# Fitting a minibinder to a DUF1476 protein

A phenylalanine juts from a helix of the target, an aromatic ring in a site otherwise rich in charged side chains. The target is a DUF1476 domain-containing protein from Micavibrio aeruginosavorus, and our binder is an 83-residue helical miniprotein.

Target sequence: MSNINDREKAFETKYALDQEVMFRIEARAAKLFGLWLAEQAGMSSEDASKYAAGVVSANLDEPGFEDVKRAVRPLIAEKSLPVTEHMMDTQIDHFMEIARVQITEEKK

Starting binder: NEEEEEEEIEARQFREMFSEEELPERFGKIVKRLERMSGKKLSEEEKEELWEKAKEAYEKYKDVEEFVNALIKLIAEKLRKIR

The two are predicted to dock like this:
Amino acid sequence: MSNINDREKAFETKYALDQEVMFRIEARAAKLFGLWLAEQAGMSSEDASKYAAGVVSANLDEPGFEDVKRAVRPLIAEKSLPVTEHMMDTQIDHFMEIARVQITEEKK
Amino acid sequence: NEEEEEEEIEARQFREMFSEEELPERFGKIVKRLERMSGKKLSEEEKEELWEKAKEAYEKYKDVEEFVNALIKLIAEKLRKIR
Repeated sequence: MSNINDREKAFETKYALDQEVMFRIEARAAKLFGLWLAEQAGMSSEDASKYAAGVVSANLDEPGFEDVKRAVRPLIAEKSLPVTEHMMDTQIDHFMEIARVQITEEKK
Repeated sequence: NEEEEEEEIEARQFREMFSEEELPERFGKIVKRLERMSGKKLSEEEKEELWEKAKEAYEKYKDVEEFVNALIKLIAEKLRKIR
């Protein structure tokens, strides 16, 4: 039985991160994932920014990315994007690593 | 000038995506999540103090993720002091 919460716990343990840092990493990753998906949909820069902001907002309630994935599925279906569940998970993992570096290496 | 126009456009876009009317709900979501994660509870007075700071931050930021990031840090700092 796997779920998004198990992935986040493994990530947290691997990097010995506290709860605040994890939330900040998730919010940044949600932004980056939203921007990536907007690019797949052919959005303008302005529309991509608006879309990504909505994805960040979707991440606010619960740890993990279930709310985010639920929020983006309508776009994938509407535009018939070639984005699978596996691709979403892969991209989320990718952006979590990028976000971790960005957040943990900030000087202030 | 162009720099001032870009900042004004960014601020307008930010407020469209994270409106002032939605701010209380969004703030509450962040507080609830951090309370659940920490196992601690903020008093109503503590939430009111943070809310005033959140309103100040809302006026300064032009990006939703940067604003959310700032709020998370602010609220988490307060939660750490309760112990």

All structures and outcomes here are computed, not measured, and may be mistaken. Each candidate is made from the current lead, initially the starting binder, and its mutations are carried forward only if it takes over.

## Around the target's F23 and L60

What does R33->L do? In binder helix 2, R33 lies against target F23, E62 and P63, forms a salt bridge with E26, and hydrogen-bonds to the backbone of N59 and E62.

Prediction: Computed binding goes down sharply, and the binder can no longer be placed reliably. Leucine cannot supply arginine's charge or hydrogen bonds, which probably anchor the complex.

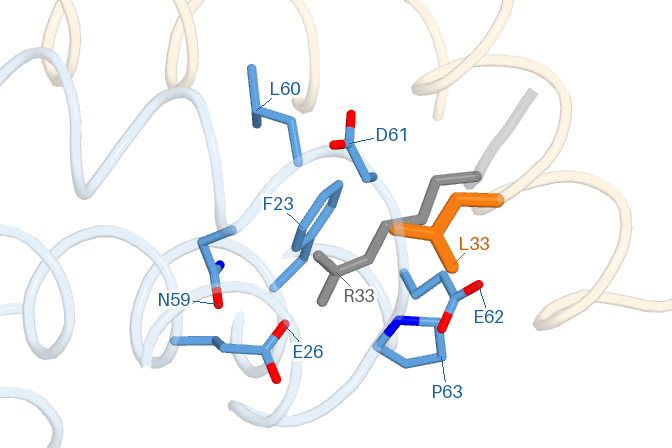
R33->L near target F23, E26 and N59 to P63, with the old side chain gray, the new one orange and target residues blue. Each close-up shows one of several predicted models, with close polar atoms joined by dashes; a bond that most other predictions lack is treated as absent in the text.

And I72->T, in helix 4, where isoleucine touches target E20, F23 and R24?

Prediction: The candidate underperforms in silico. Threonine reaches only F23, so a smaller, more polar side chain seems to cover this surface less well.

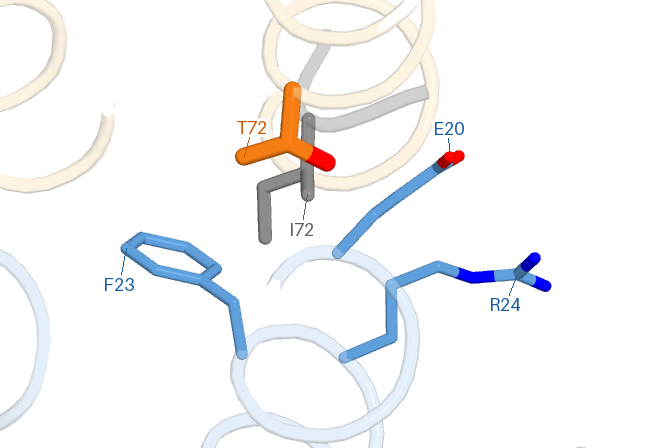
I72->T beside target E20, F23 and R24.

Suppose we combine I30->Y, L34->P and I72->W? All the original residues touch target F23; I30 also meets L60, and I72 meets E20 and R24.

Prediction: Predicted affinity is lower. Y30 keeps only L60, P34 leaves the interface, and W72 trades target R24 for Q19. Proline may distort helix 2, but its effect cannot be separated from that of the bulky rings.

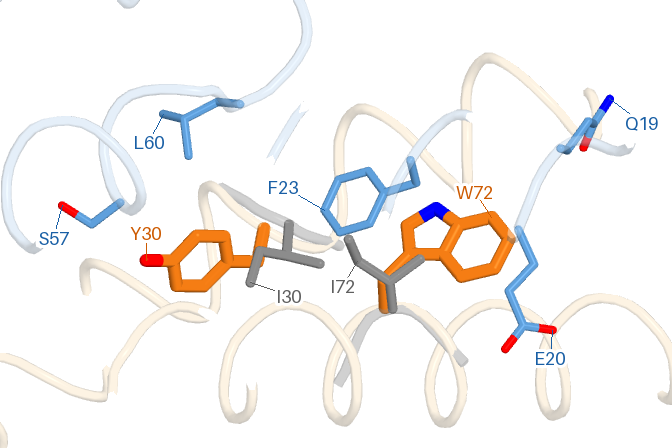
I72->W and I30->Y near target Q19, E20, F23, S57 and L60, with the old binder overlaid on the new pose.

What about V68->E, where the helix 4 valine rests on target L60?

Prediction: This brings a large predicted loss. Glutamate only grazes target V56 and L60, and a charge is probably costly beside these nonpolar residues.

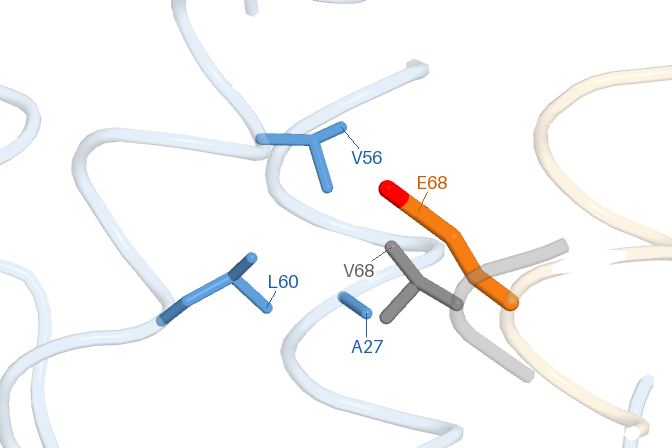
V68->E among target A27, V56 and L60.

How do Q13->E, V68->I and K78->Y fare together? Q13, in helix 1, hydrogen-bonds to target E46, V68 meets L60, and K78 has no lasting target contact.

Prediction: Computed binding is about level. Isoleucine keeps the L60 contact, plausibly because it resembles valine. Y78 stays off the target, and E13 sits near the like charge of E46 with no evident net cost.

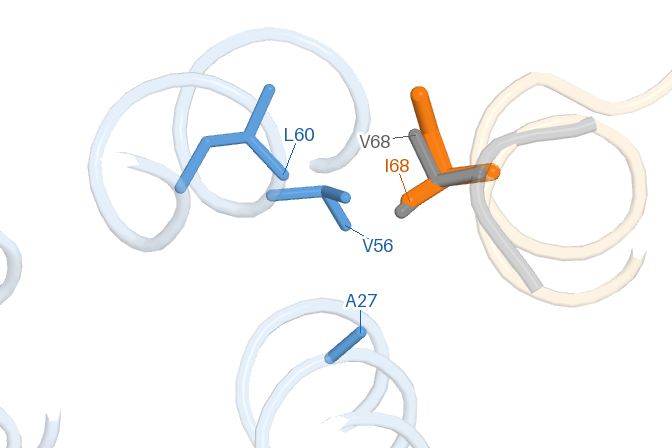
V68->I among target A27, V56 and L60.

What follows from M17->E, R33->K and N69->Y? M17 touches target K50 and A53, R33 links F23 and E26 to the target's loop, and N69 hydrogen-bonds to target R24.

Prediction: The candidate is far inferior by the score. Yet E17 keeps its neighbours, K33 retains the salt bridge and backbone bonds, and Y69 moves its hydrogen bond to target R28 while touching I103. These contacts do not readily explain so large a drop.

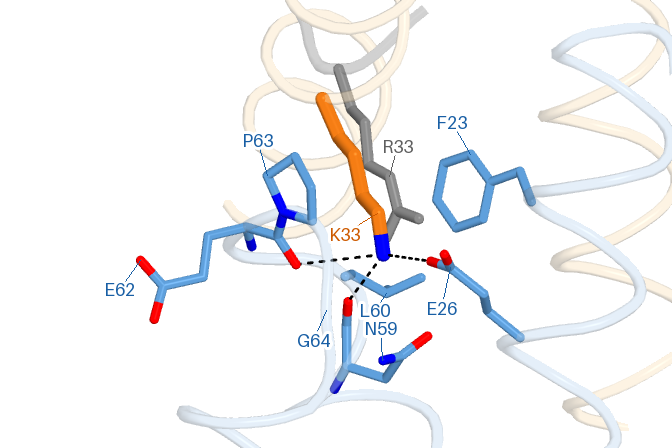
R33->K near target F23, E26, N59, L60 and E62.

## Along the target's helix from Q19 to K31

What happens with A76->G, where a helix 4 alanine leans on target E20?

Prediction: Predicted affinity hardly moves. Glycine only brushes E20, suggesting that the methyl group contributes little.

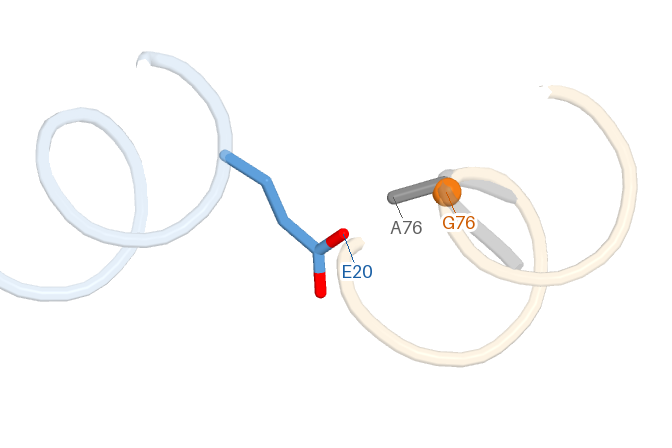
A76->G beside target E20.

And M37->G? This helix 2 methionine lies against target Q19 and hydrogen-bonds to it through its own backbone.

Prediction: Computed binding goes up, and this becomes the current lead. Glycine scarcely reaches Q19, so the contacts do not explain the gain.

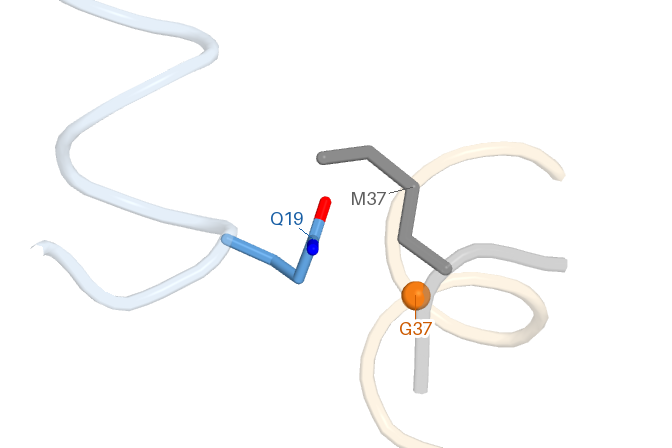
M37->G beside target Q19.

What if R33->K, D63->E and E65->D come together, each preserving its charge? R33 holds target F23, E26 and the loop. Binder D63 pairs with target K31, while E65 pairs with R28 and touches A27, K31 and V56.

Prediction: Predicted affinity is much lower. Both new acids form salt bridges, but K33 lacks arginine's bonds to E26 and the E62 backbone. That makes lysine the likeliest cause, though it is not tested alone.

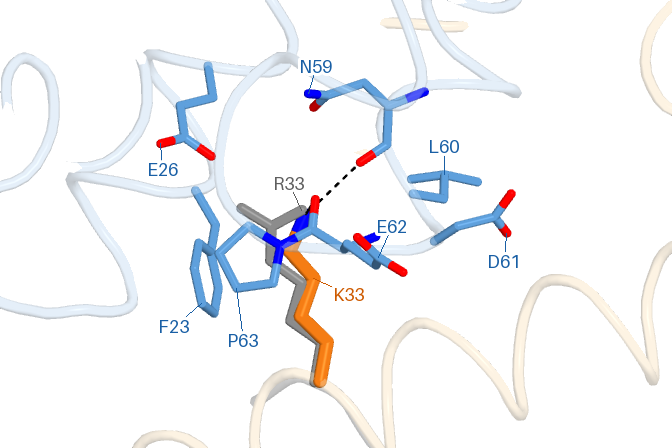
R33->K near target F23, E26 and N59 to P63.

How about S19->P, N69->Q and K78->E? Of these, only N69, in helix 4, steadily contacts the target, hydrogen-bonding to R24.

Prediction: The candidate outperforms the current lead in silico, and all three mutations are kept. Q69 bonds to both the side chain and backbone of R24, while P19 and E78 remain off the interface. Glutamine's longer reach may help, but so might the other changes.

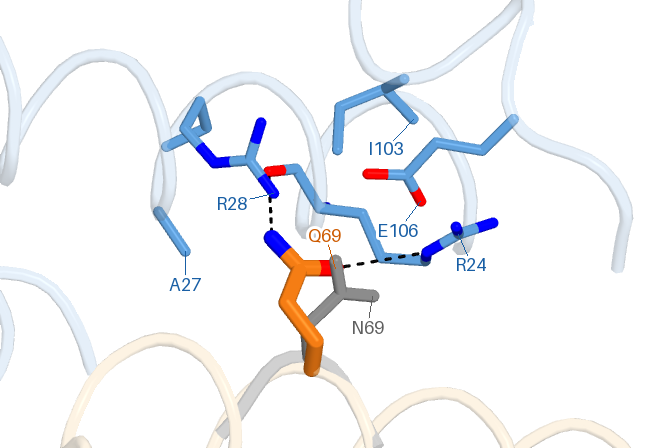
N69->Q near target R24, A27, R28, I103 and E106.

Where do I9->Q, R33->S and E65->D take us? I9 has no stable target partner, R33 spans target F23, E26 and the loop, and E65 meets target R28, K31 and V56.

Prediction: A large predicted loss follows. Q9 stays clear and D65 pairs with R28 and K31, but S33 merely skims F23. Serine is probably too short to replace arginine's network.

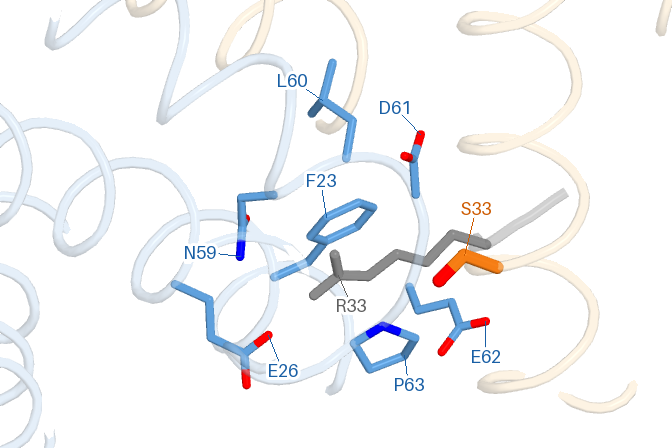
R33->S near target F23, E26 and N59 to P63.

## The E46 edge and the central helix

What do you expect from Q13->I, where glutamine touches and hydrogen-bonds to target E46?

Prediction: It is superior by the score and becomes the current lead. Isoleucine nestles against target E46, S49 and K50, while binder I9 and R12 gain contact with E46, and E16 with K50. Helix 1 appears to seat more fully, outweighing the lost hydrogen bond.

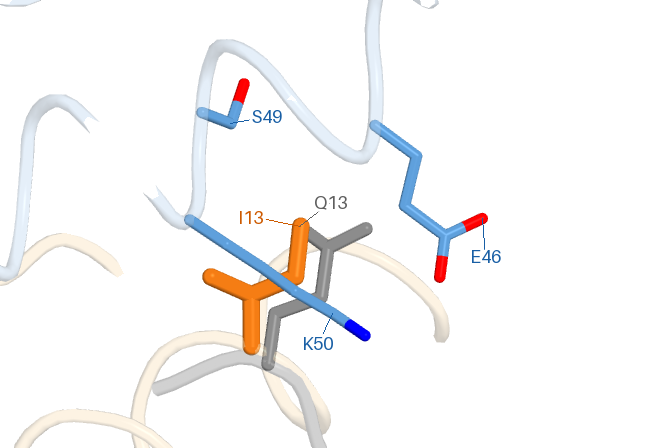
Q13->I beside target E46, S49 and K50.

How does I72->T behave in this background, with isoleucine still against target E20, F23 and R24?

Prediction: Computed binding goes down. Threonine keeps F23 and R24 but again misses E20, supporting the idea that isoleucine's larger nonpolar surface matters.

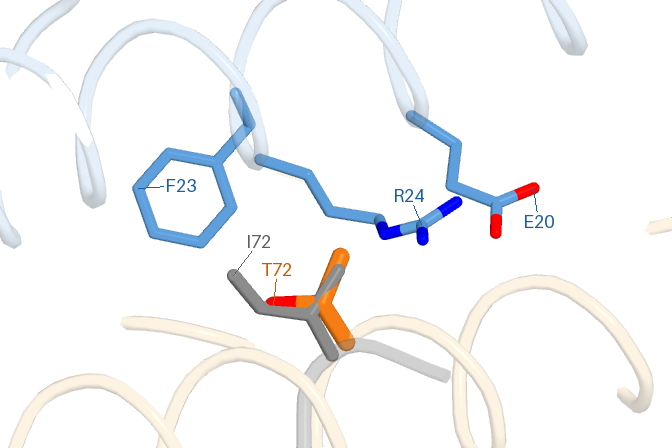
I72->T beside target E20, F23 and R24.

What comes of E16->P, K29->Q and Q69->R? E16 forms a salt bridge with target K50, K29 forms one with D61, and Q69 hydrogen-bonds to R24.

Prediction: The candidate is inferior by the score. Those salt bridges vanish, leaving P16 against target S49 and Q29 against L60. R69 pairs with target E106 but approaches the positive R24 and R28. Lost pairs, repulsion and a proline in helix 1 could each contribute.

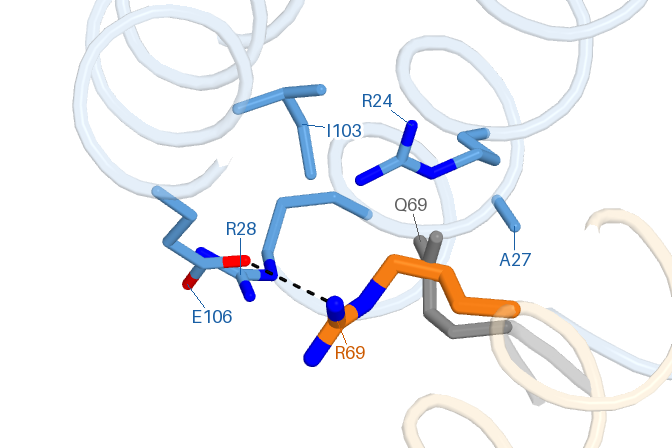
Q69->R near target R24, R28 and E106.

## The target's loop and the charged rim

What about I9->N, R33->N and G37->Y? I9 now touches target E46, R33 joins F23, E26 and the loop, and G37 just reaches Q19.

Prediction: The combination underperforms heavily in silico. N9 loses contact, and Y37 meets target Q19 and P63. N33 touches F23 and bonds to the backbone of target L60 and D61, but lacks the E26 salt bridge, a plausible part of the loss.

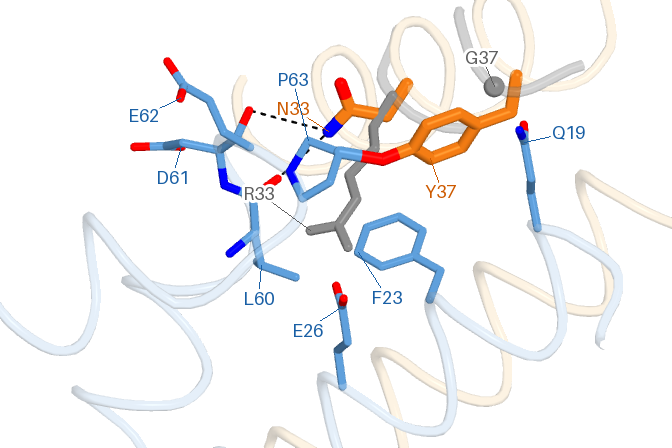
R33->N and G37->Y near target Q19, F23, E26 and L60 to P63.

What does D63->E do alone, where the binder's loop aspartate pairs with target K31?

Prediction: Predicted affinity is essentially unchanged. The salt bridge survives, so either acid seems to serve.

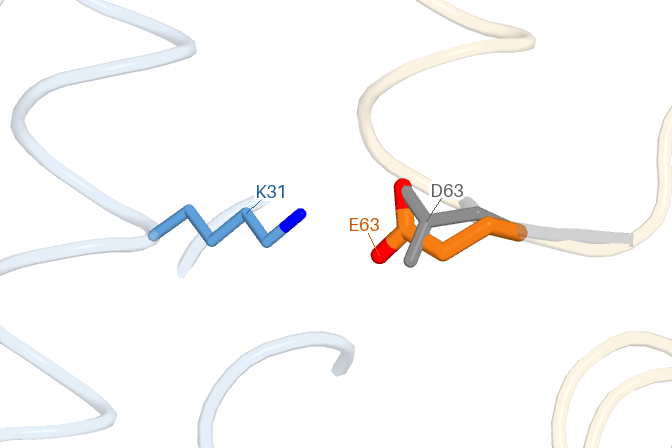
D63->E beside target K31.

And R33->P with I72->L and R80->N? R33 engages target F23, E26 and the loop, I72 covers E20, F23 and R24, and R80 pairs with E20.

Prediction: Computed binding goes down steeply. P33 retains only F23, L72 loses E20, and N80 has no lasting partner. Losing arginine's bonds at 33 probably matters most, and proline may also bend helix 2.

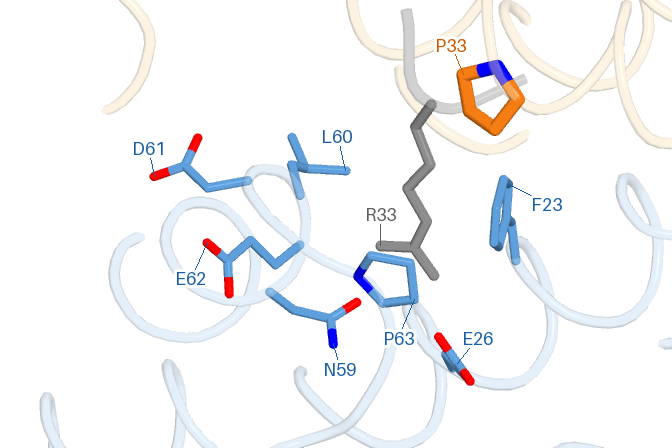
R33->P near target F23, E26 and N59 to P63.

What does K29->R do, where the helix 2 lysine forms a salt bridge with target D61?

Prediction: The candidate roughly ties by the score. Arginine keeps the bridge, touches target L60 and bonds to the S57 backbone, yet these additions bring no clear predicted gain.

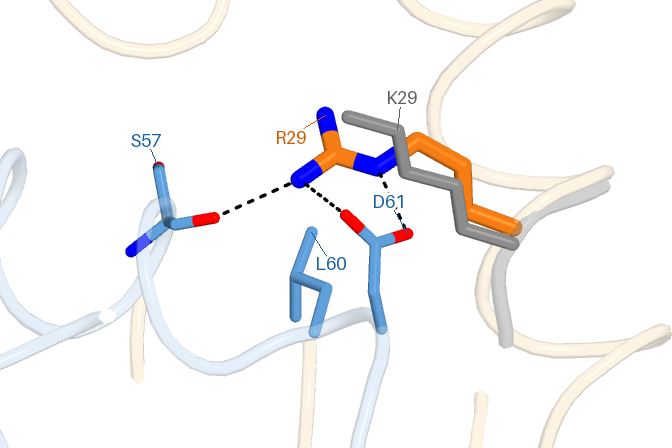
K29->R beside target S57, L60 and D61.

## The whole interface

The best design carries Q13->I, S19->P, M37->G, N69->Q and K78->E. Its predicted affinity is far higher than the starting binder's, and its interface is modelled with confidence.

Final binder: NEEEEEEEIEARIFREMFPEEELPERFGKIVKRLERGSGKKLSEEEKEELWEKAKEAYEKYKDVEEFVQALIKLIAEELRKIR

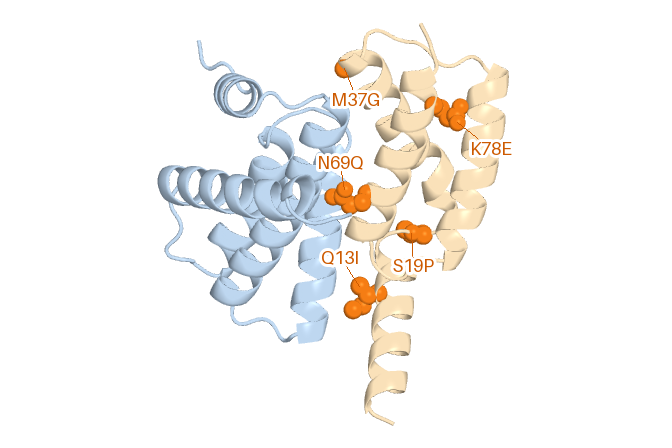
The final complex, with the target pale blue, the binder pale orange and side chains changed from the start as orange spheres.

So what does this target want? Above all, the predictions favor arginine at binder position 33, lying across target F23 and bonding to E26 and the backbone of N59 and E62. Every candidate without it suffers a large predicted loss, even with lysine, although only leucine is tested alone.

They also favor nonpolar cover for target F23 and L60: isoleucine at binder position 72 and valine or isoleucine at 68, alongside I30 and L34. Toward the edges, they prefer isoleucine at 13 and glycine at 37; glutamine at 69 is supported only as part of a combination. The rim is more tolerant, accepting lysine or arginine at 29, either acid at 63, and alanine or glycine at 76.

The predictions argue against replacing R33, putting an acid at 68 or shrinking I72 to threonine. Less certainly, they also disfavor proline within the helices that face the target.